Mutating a minibinder against a Ceetrepovirus tail assembly chaperone

The binder covers a broad, mostly helical surface of the Ceetrepovirus tail assembly chaperone, taking in the amino-terminal helix, a stretch from the middle of the chain and a helix near the carboxyl end. Nonpolar patches and charged side chains share this surface, which the 82-residue minibinder meets with two helices. All structures and outcomes here come from computational prediction, and none has been measured in a laboratory.

Target sequence: MAKFEDMLTKAQARAKASKKNKEPFVIEIEGETYSIDYPDAQAYLEMSTLDESEILQQMKVVFRNNPRAFNALMRSLAGQPAEVIEVVLDEMFAFWNDDSLAQPGKSKA

Starting binder sequence: SPELARLEAREEALVEIAEVLFDMADEVEAEEEEIKASKKLSQEEKRKEIRKLMLEEFKIDRLIAESMMRMRDTEIAIARAQ

Computed backbone of the complex, before any changes:
Amino acid sequence: MAKFEDMLTKAQARAKASKKNKEPFVIEIEGETYSIDYPDAQAYLEMSTLDESEILQQMKVVFRNNPRAFNALMRSLAGQPAEVIEVVLDEMFAFWNDDSLAQPGKSKA
Amino acid sequence: SPELARLEAREEALVEIAEVLFDMADEVEAEEEEIKASKKLSQEEKRKEIRKLMLEEFKIDRLIAESMMRMRDTEIAIARAQ
């Protein structure tokens, strides 16, 4: 029996059933607009090694394909309390956890 | 063959582990829905809890991927055993 193929089918079915909002997160930093993609497979693996308290490391992973946006964000947050950086990260993850934009009309239940 | 029997038992154990991991992922997703529906938490508290739960999902998904890689390797070894 090809048990690996059965597990792969289950994993694919889970991905298709996902309610996550996979749209890019759009953020304006110093007058410029940036589009930050939902974490890809490499970002997923890197995030899996991080704790809740490792805010800067999580930010680096999420912005890995947008070095200009990352640099702009870090400049704009220079001198701000760490809590401000965490708020940005919290908003991005909440956006990606919400599937309402990905499935119009679903919320009428 | 004793080697083939051992490899097949290993494969069955890996299936059981993966099923537990899928169940754990489902439980985290259910907890996310509870957080979003909460009337006790502020929006800021919900966002923080959601990020925490998504980090847990990333860890579970990594374990699932590792289990699948081990299962693939085990099936290759089974195919090579006579």

Every mutation is in the binder, and residues belong to the binder unless identified as the target's. Each variant is made from, and compared with, the current lead, meaning the best design so far.

1. What does arginine in place of Lys48, in the second helix, do to the starting design? It is predicted to stabilize the complex. The lysine only grazes the target's Glu52, Glu86 and Asp90, whereas the arginine lies against target Glu86 and Asp90 and forms salt bridges with them. Its broad guanidinium group probably spans these neighboring carboxylates better than lysine's amino group can. This variant becomes the current lead.

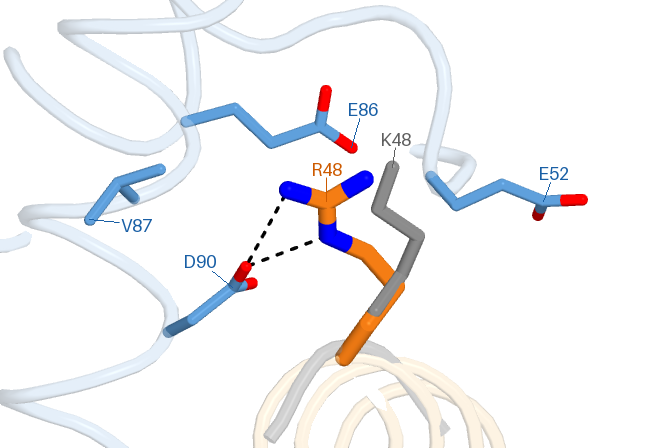
Arginine in place of Lys48 is shown with target Glu52, Glu86, Val87 and Asp90, with the old side chain gray, the new one orange and the target's residues blue. Dashes in these pictures mark polar contacts in a single prediction; the description keeps to bonds found in a majority of the models.

2. How does the binder fare with lysine in place of Glu57 and alanine in place of Lys59, both in the second helix? Predicted affinity falls. Glu57 forms a salt bridge with target Lys20, and lysine replaces that attraction with like charges at close range. Alanine, meanwhile, scarcely reaches target Ser48 and loses the hydrogen bond from Lys59 to the backbone of target Leu50. Either loss could be responsible, and neither mutation is kept.

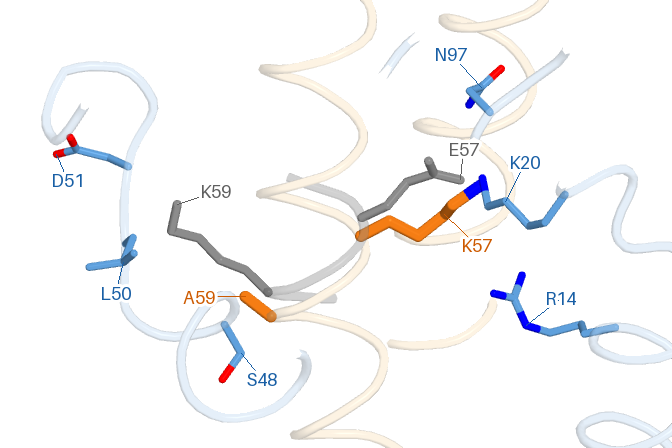
Lysine in place of Glu57 and alanine in place of Lys59 appear with target Lys20, Ser48 and Leu50.

3. Does leucine in place of Met68, farther along the second helix, make a difference? The modelled interaction is about as strong as before. Methionine rests on Phe4, Met7, Leu8 and Ala11 of the target's first helix, and the shorter leucine reaches all of these but the alanine. Either nonpolar side chain seems adequate for this patch. The current lead keeps Met68.

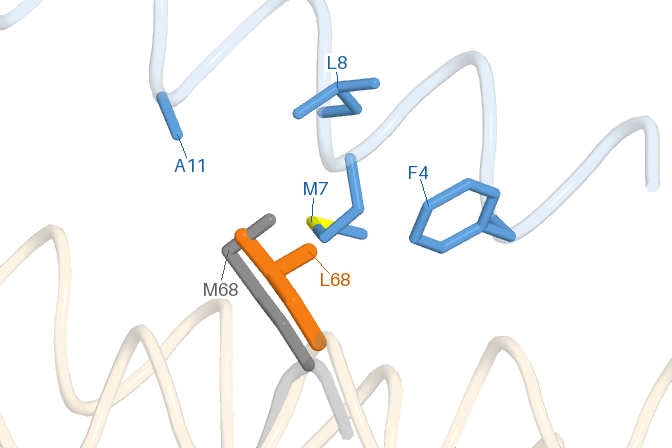
Leucine in place of Met68 is shown with target Phe4, Met7, Leu8 and Ala11.

4. What follows from arginine in place of Glu57 and leucine in place of its neighbor Phe58? The variant is predicted to bind worse and is set aside. Position 57 gives up its salt bridge with target Lys20 and brings a positive charge near target Arg14. Leucine still meets target Tyr44, Met47 and Ser48, but lacks the phenylalanine ring's contact with target Phe93. Repulsion and a less well filled nonpolar site are both plausible causes.

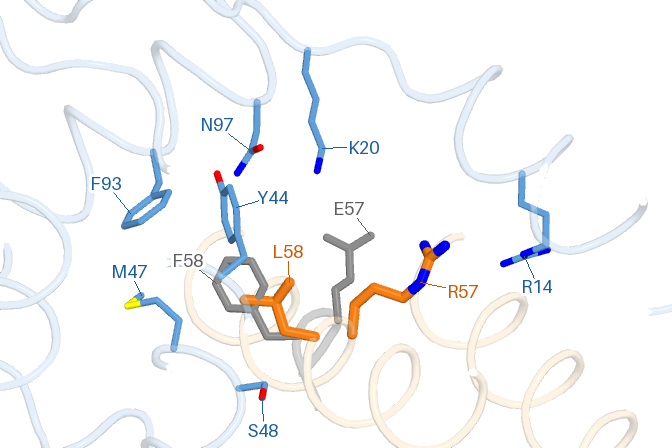
Arginine in place of Glu57 and leucine in place of Phe58 appear with target Arg14, Lys20, Tyr44, Met47 and Phe93.

5. What about leucine in place of Met71 and lysine in place of Arg72, late in the second helix? Predicted affinity holds roughly steady. Position 71 loses touch with target Lys3 but stays against target Phe4 and Met7, and lysine leans on target Phe4 just as arginine does. Each mutation preserves the character of its side chain, which may be why so little changes. The current lead stands.

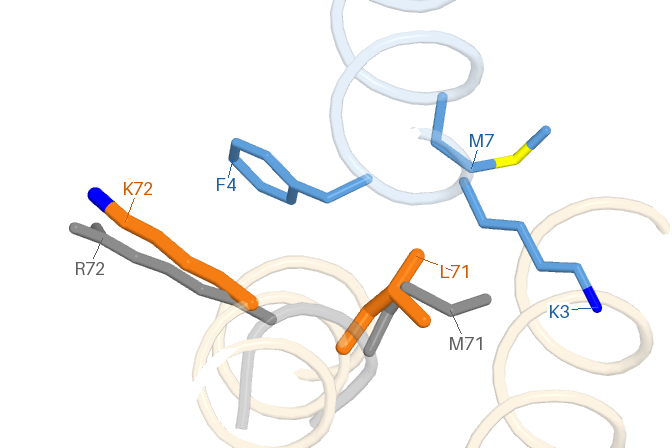
Leucine in place of Met71 and lysine in place of Arg72 are shown with target Lys3, Phe4 and Met7.

6. How does leucine in place of Phe58 work alongside arginine in place of Glu75, toward the end of the second helix? The pair is predicted to destabilize the complex. Leucine again misses target Phe93. Glu75 lies against target Lys3 and Phe4 and hydrogen bonds to the latter's backbone, while arginine only rests on that phenylalanine. Elsewhere, Glu32 loses its salt bridge to target Lys20. The cost cannot be divided between the mutations, and both are dropped.

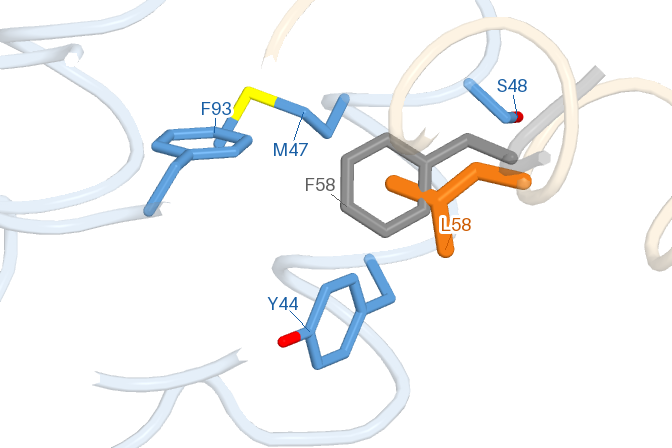
Leucine in place of Phe58 is shown with target Tyr44, Met47, Ser48 and Phe93.

7. What happens with aspartate in place of Glu12, in the first helix, and lysine in place of Arg72? The variant is predicted to bind about as well as the current lead, which stays. Glu12 has no consistent partner, whereas aspartate forms a salt bridge with target Lys3, and position 72 remains against target Phe4. The new ion pair brings no evident gain, perhaps because water competes well for such charges.

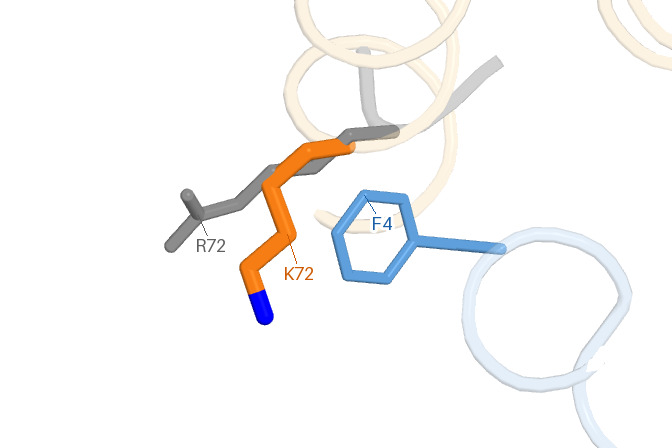
Lysine in place of Arg72 appears beside target Phe4.

8. How does the complex respond to aspartate in place of Glu29, in the first helix, with leucine in place of Met68? Its predicted stability is essentially unchanged. Although shorter, aspartate preserves the salt bridge to target Arg14, which now pairs with Glu57 as well. Leucine again covers the methionine's patch except for target Ala11. Charge may matter more than length at position 29. Neither mutation is carried forward.

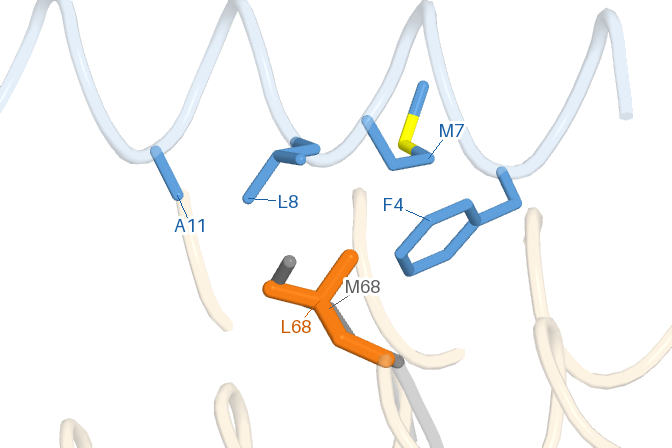
Leucine in place of Met68 appears among target Phe4, Met7, Leu8 and Ala11.

9. What is the effect of glutamate in place of Ala30, in the first helix, and phenylalanine in place of Asp61, in the second? The modelled interaction stays much the same. Position 30 has no lasting contact with the target in either form. Asp61 forms a salt bridge with target Arg14 and touches target Tyr44, while phenylalanine simply lies against the arginine. New links elsewhere may compensate, as the backbone of Ala25 hydrogen bonds to target Arg14 and Glu29 pairs with target Lys20. The current lead is retained.

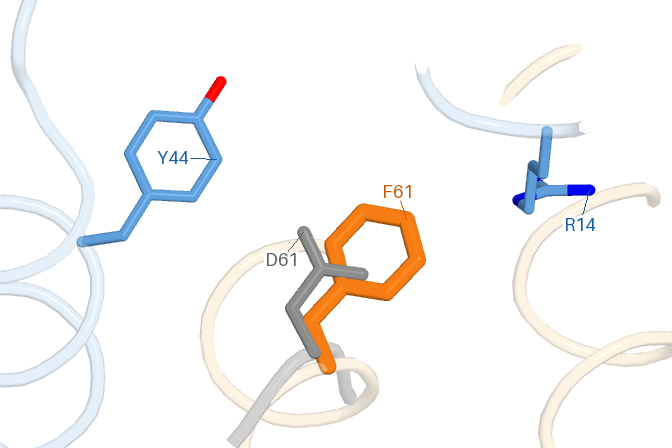
Phenylalanine in place of Asp61 is shown with target Arg14 and Tyr44.

10. What do valine in place of Arg62 and leucine in place of Met71 do in the second helix? Predicted affinity rises, and both join Arg48 in the current lead. Valine gives up arginine's hydrogen bond to target Ser48, but stays against target Leu45 and Ser48 and also meets target Tyr44. Leucine keeps methionine's partners, target Lys3, Phe4 and Met7. A compact nonpolar group may suit the surface facing position 62 better than a long charged one, though neither mutation is tested alone, so the credit belongs to the pair.

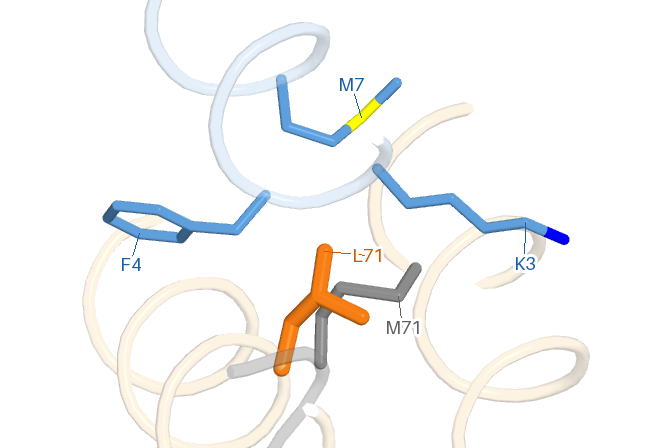
Leucine in place of Met71 appears with target Lys3, Phe4 and Met7.

11. How does tyrosine in place of Arg51, in the second helix, compare? The modelled interaction gets weaker. Arginine forms salt bridges with target Glu86 and Asp90, hydrogen bonds to target Gln58 and the backbone of target Glu52, and lies along target Leu89 and Phe93. Tyrosine retains those nonpolar neighbors and the bond to the glutamine, but loses the salt bridges and the backbone bond. This single mutation suggests that arginine's charged, hydrogen-bonding tip matters here, and Arg51 stays.

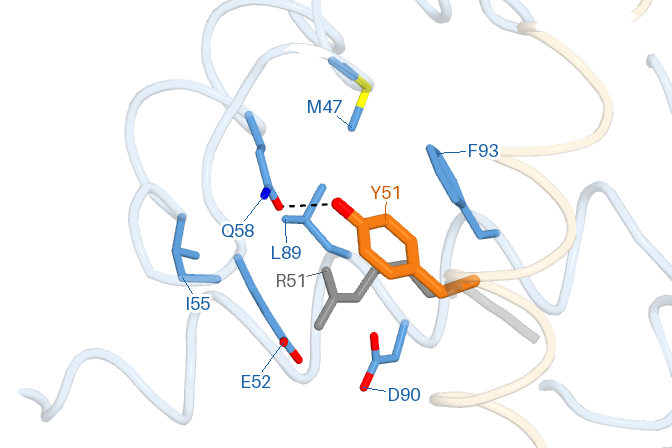
Tyrosine in place of Arg51 is shown with target Glu52, Gln58, Leu89, Asp90 and Phe93.

12. What comes of leucine in place of Arg47 and methionine in place of Glu75, far apart on the second helix? Together they are predicted to destabilize the complex, so neither is kept. Leucine touches target Asp90, Glu91 and Ala94, as arginine does, but offers those acids no positive charge. Methionine stays against target Met1 and Phe4 while losing glutamate's hydrogen bonds to the backbone of target Met1, Lys3 and Phe4. A carboxylate suits the exposed amide groups at the start of a helix, so its loss may contribute, as it may in variant 6.

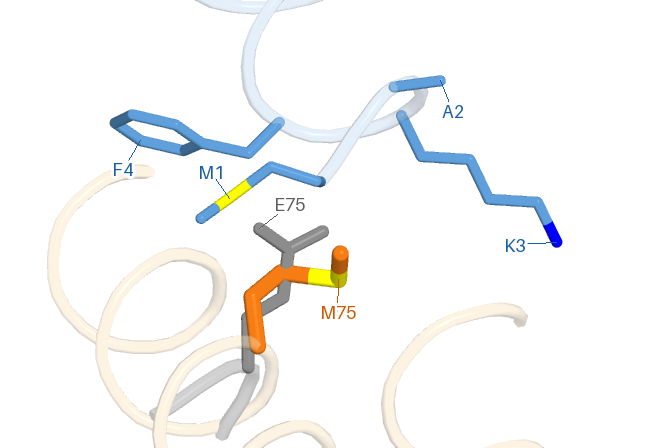
Methionine in place of Glu75 appears with target Met1, Ala2, Lys3 and Phe4.

13. What if the second helix carries asparagine in place of Arg47 and tyrosine in place of Leu55? This design is predicted to bind worse. Asparagine is uncharged and no longer reaches target Glu91. Tyrosine remains beside target Glu52 but trades target Gln58 for target Met47, and nearby Lys59 loses its bond to the backbone of target Leu50. The missing charge or a disturbance from the bulky ring could explain the result. The current lead is unchanged.

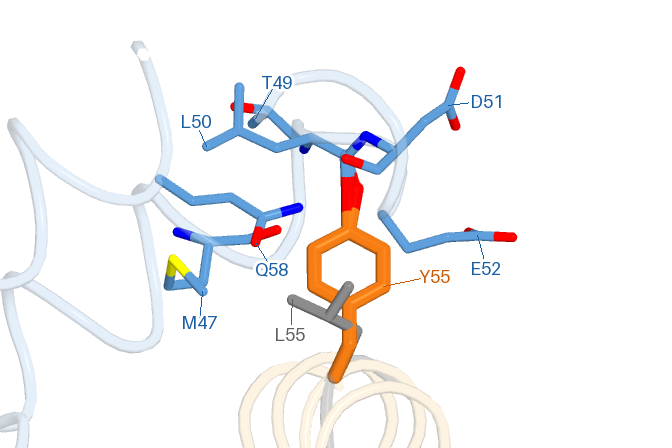
Tyrosine in place of Leu55 is shown with target Met47, Leu50, Glu52 and Gln58.

14. How do histidine in place of Lys36, in the first helix, and asparagine in place of Met54, in the second, affect the design? Predicted affinity falls sharply, and both are discarded. Histidine keeps a hydrogen bond to target Asn97 and touches target Asp98 and Leu101, but loses lysine's bond to the backbone of target Asn97. Met54 nestles against target Phe93 and Asn97, whereas its replacement only hydrogen bonds to the latter. Arg51 also lets go of the backbone of target Glu52. Removing nonpolar cover from the target's aromatic ring is a plausible cause, although the histidine may share the blame.

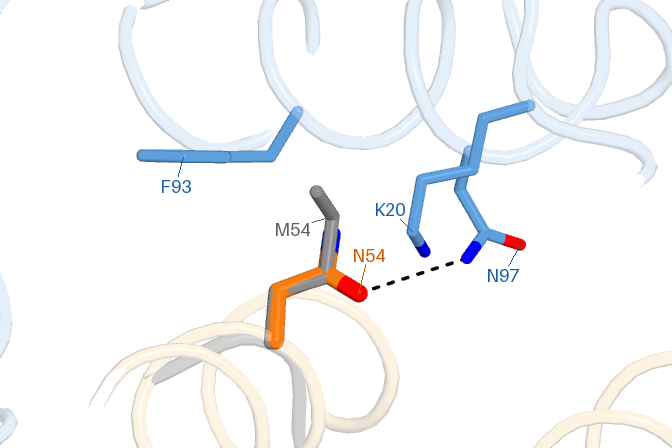
Asparagine in place of Met54 appears with target Lys20, Phe93 and Asn97.

15. With Val62 and Leu71 now present, what does leucine in place of Met68 do? Predicted affinity hardly moves. Leucine meets target Met7 and Leu8 but, in this model, neither target Phe4 nor target Ala11. The patch seems to tolerate somewhat less coverage from this position, and the current lead stays as it is.

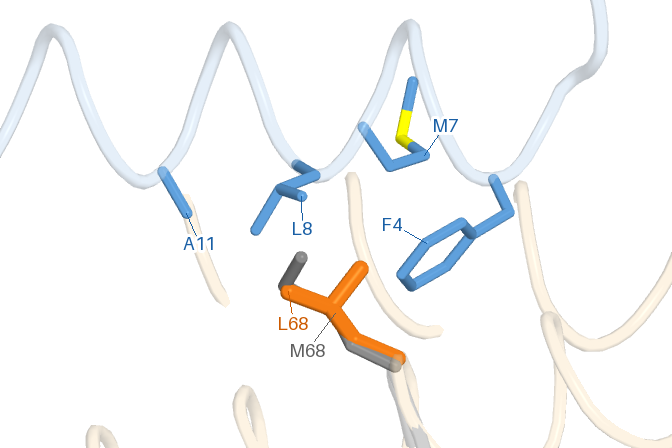
Leucine in place of Met68 is drawn with target Phe4, Met7, Leu8 and Ala11.

16. What is the result of glutamine in place of Glu31, in the first helix? The two designs are predicted to bind about equally well. Neither side chain makes a persistent contact with the target, so removing the charge presumably leaves the interface undisturbed. The current lead keeps Glu31.

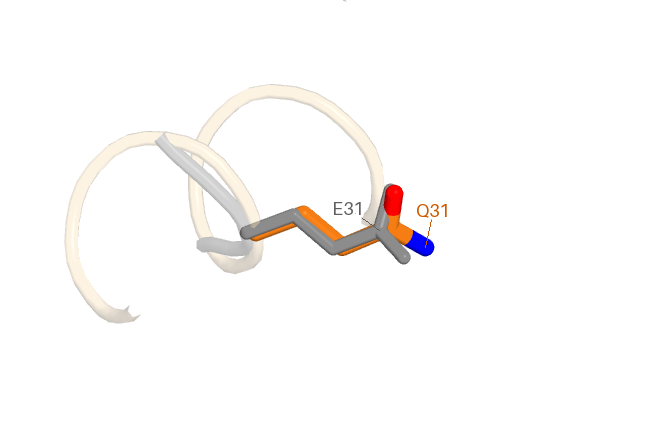
Glutamine in place of Glu31 is shown with no target residue close enough to draw.

17. How does leucine in place of Ala18, in the first helix, combine with leucine in place of Met68? The modelled interaction gets stronger, and both enter the current lead. Alanine only brushes target Met7, while the larger Leu18 settles against it, and Phe22 ceases to touch it. Leu68 covers target Phe4, Met7 and Leu8. Because Leu68 alone makes little difference to the same lead in variant 15, the gain points to Leu18, at least in this pairing, probably through closer nonpolar packing around the target's methionine.

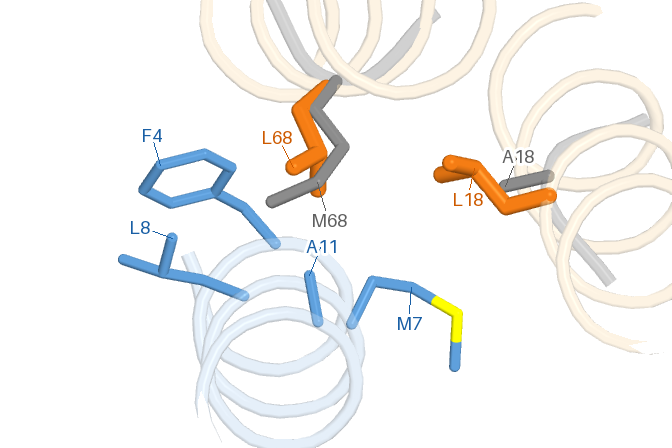
Leucine in place of Ala18 and leucine in place of Met68 appear with target Phe4, Met7, Leu8 and Ala11.

18. What happens with glutamate in place of Phe22, in the first helix, and threonine in place of Lys59? The variant is predicted to bind worse and is not kept. The phenylalanine ring lies across target Lys10, Ala11 and Arg14, and glutamate exchanges that coverage for a salt bridge and a backbone hydrogen bond with the arginine. Threonine bonds to the backbone of target Ser48, replacing lysine's packing on that serine and its bond to the backbone of target Leu50. The new polar links apparently fail to repay what is lost at one or both sites.

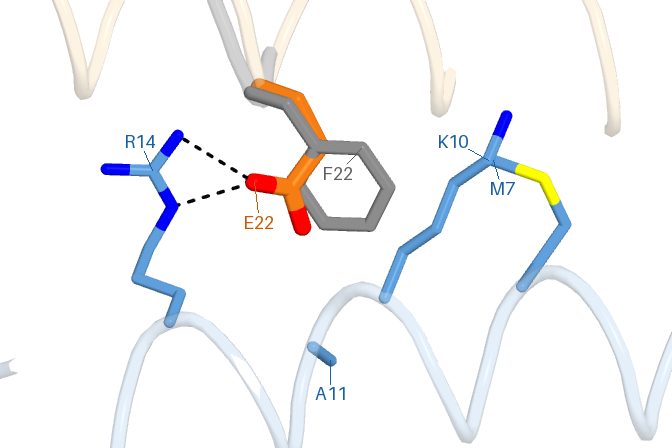
Glutamate in place of Phe22 is shown with target Met7, Lys10, Ala11 and Arg14.

The best design overall is variant 17, with leucine in place of Ala18, arginine in place of Lys48, valine in place of Arg62, and leucine in place of both Met68 and Met71. It is predicted to bind far better than the starting design, and its interface is modelled with confidence.

Final binder sequence: SPELARLEAREEALVEILEVLFDMADEVEAEEEEIKASKKLSQEEKRREIRKLMLEEFKIDVLIAESLMRLRDTEIAIARAQ

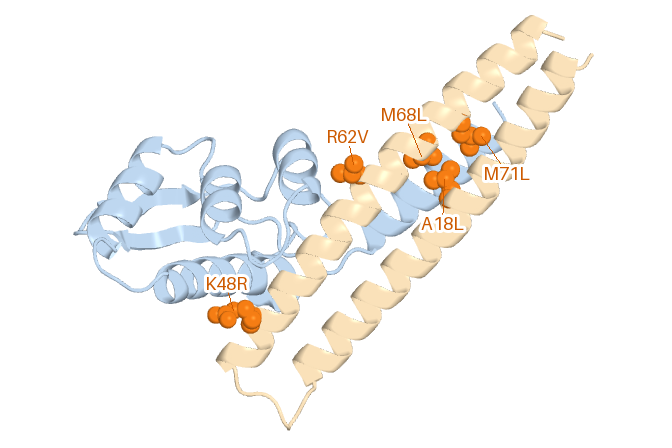
The whole final complex is shown with the target pale blue, the binder pale orange and the side chains that differ from the start as orange spheres.

Against this target, the predictions favor matching charge to charge. Arginines at binder positions 48 and 51 engage target Glu86 and Asp90, and each is supported by a single mutation. Acids at positions 26, 29, 32 and 57 face target Arg14 and Lys20. Glu75 holds the backbone at the target's amino terminus, while Lys36 and Lys59 reach the backbone of target Asn97 and Leu50, respectively.

The predictions also favor well covered nonpolar patches, although most of this evidence comes from paired mutations. Leu18 and Phe22 lie along the target's first helix, joined by either leucine or methionine at positions 68 and 71. Met54 and Phe58 cover target Phe93, and Val62 sits against target Leu45. Positions 30 and 31, which lack consistent target contacts, appear tolerant of change.

The changes to avoid, as far as these predictions go, are tyrosine at position 51 and, less certainly, a positive charge at 57, a neutral residue at 47, a bulky ring at 55, a shorter side chain at 36, 58 or 59, and loss of the carboxylate at 75. At positions 22 and 54, the predictions favor keeping a large nonpolar side chain over trading it for a new polar bond.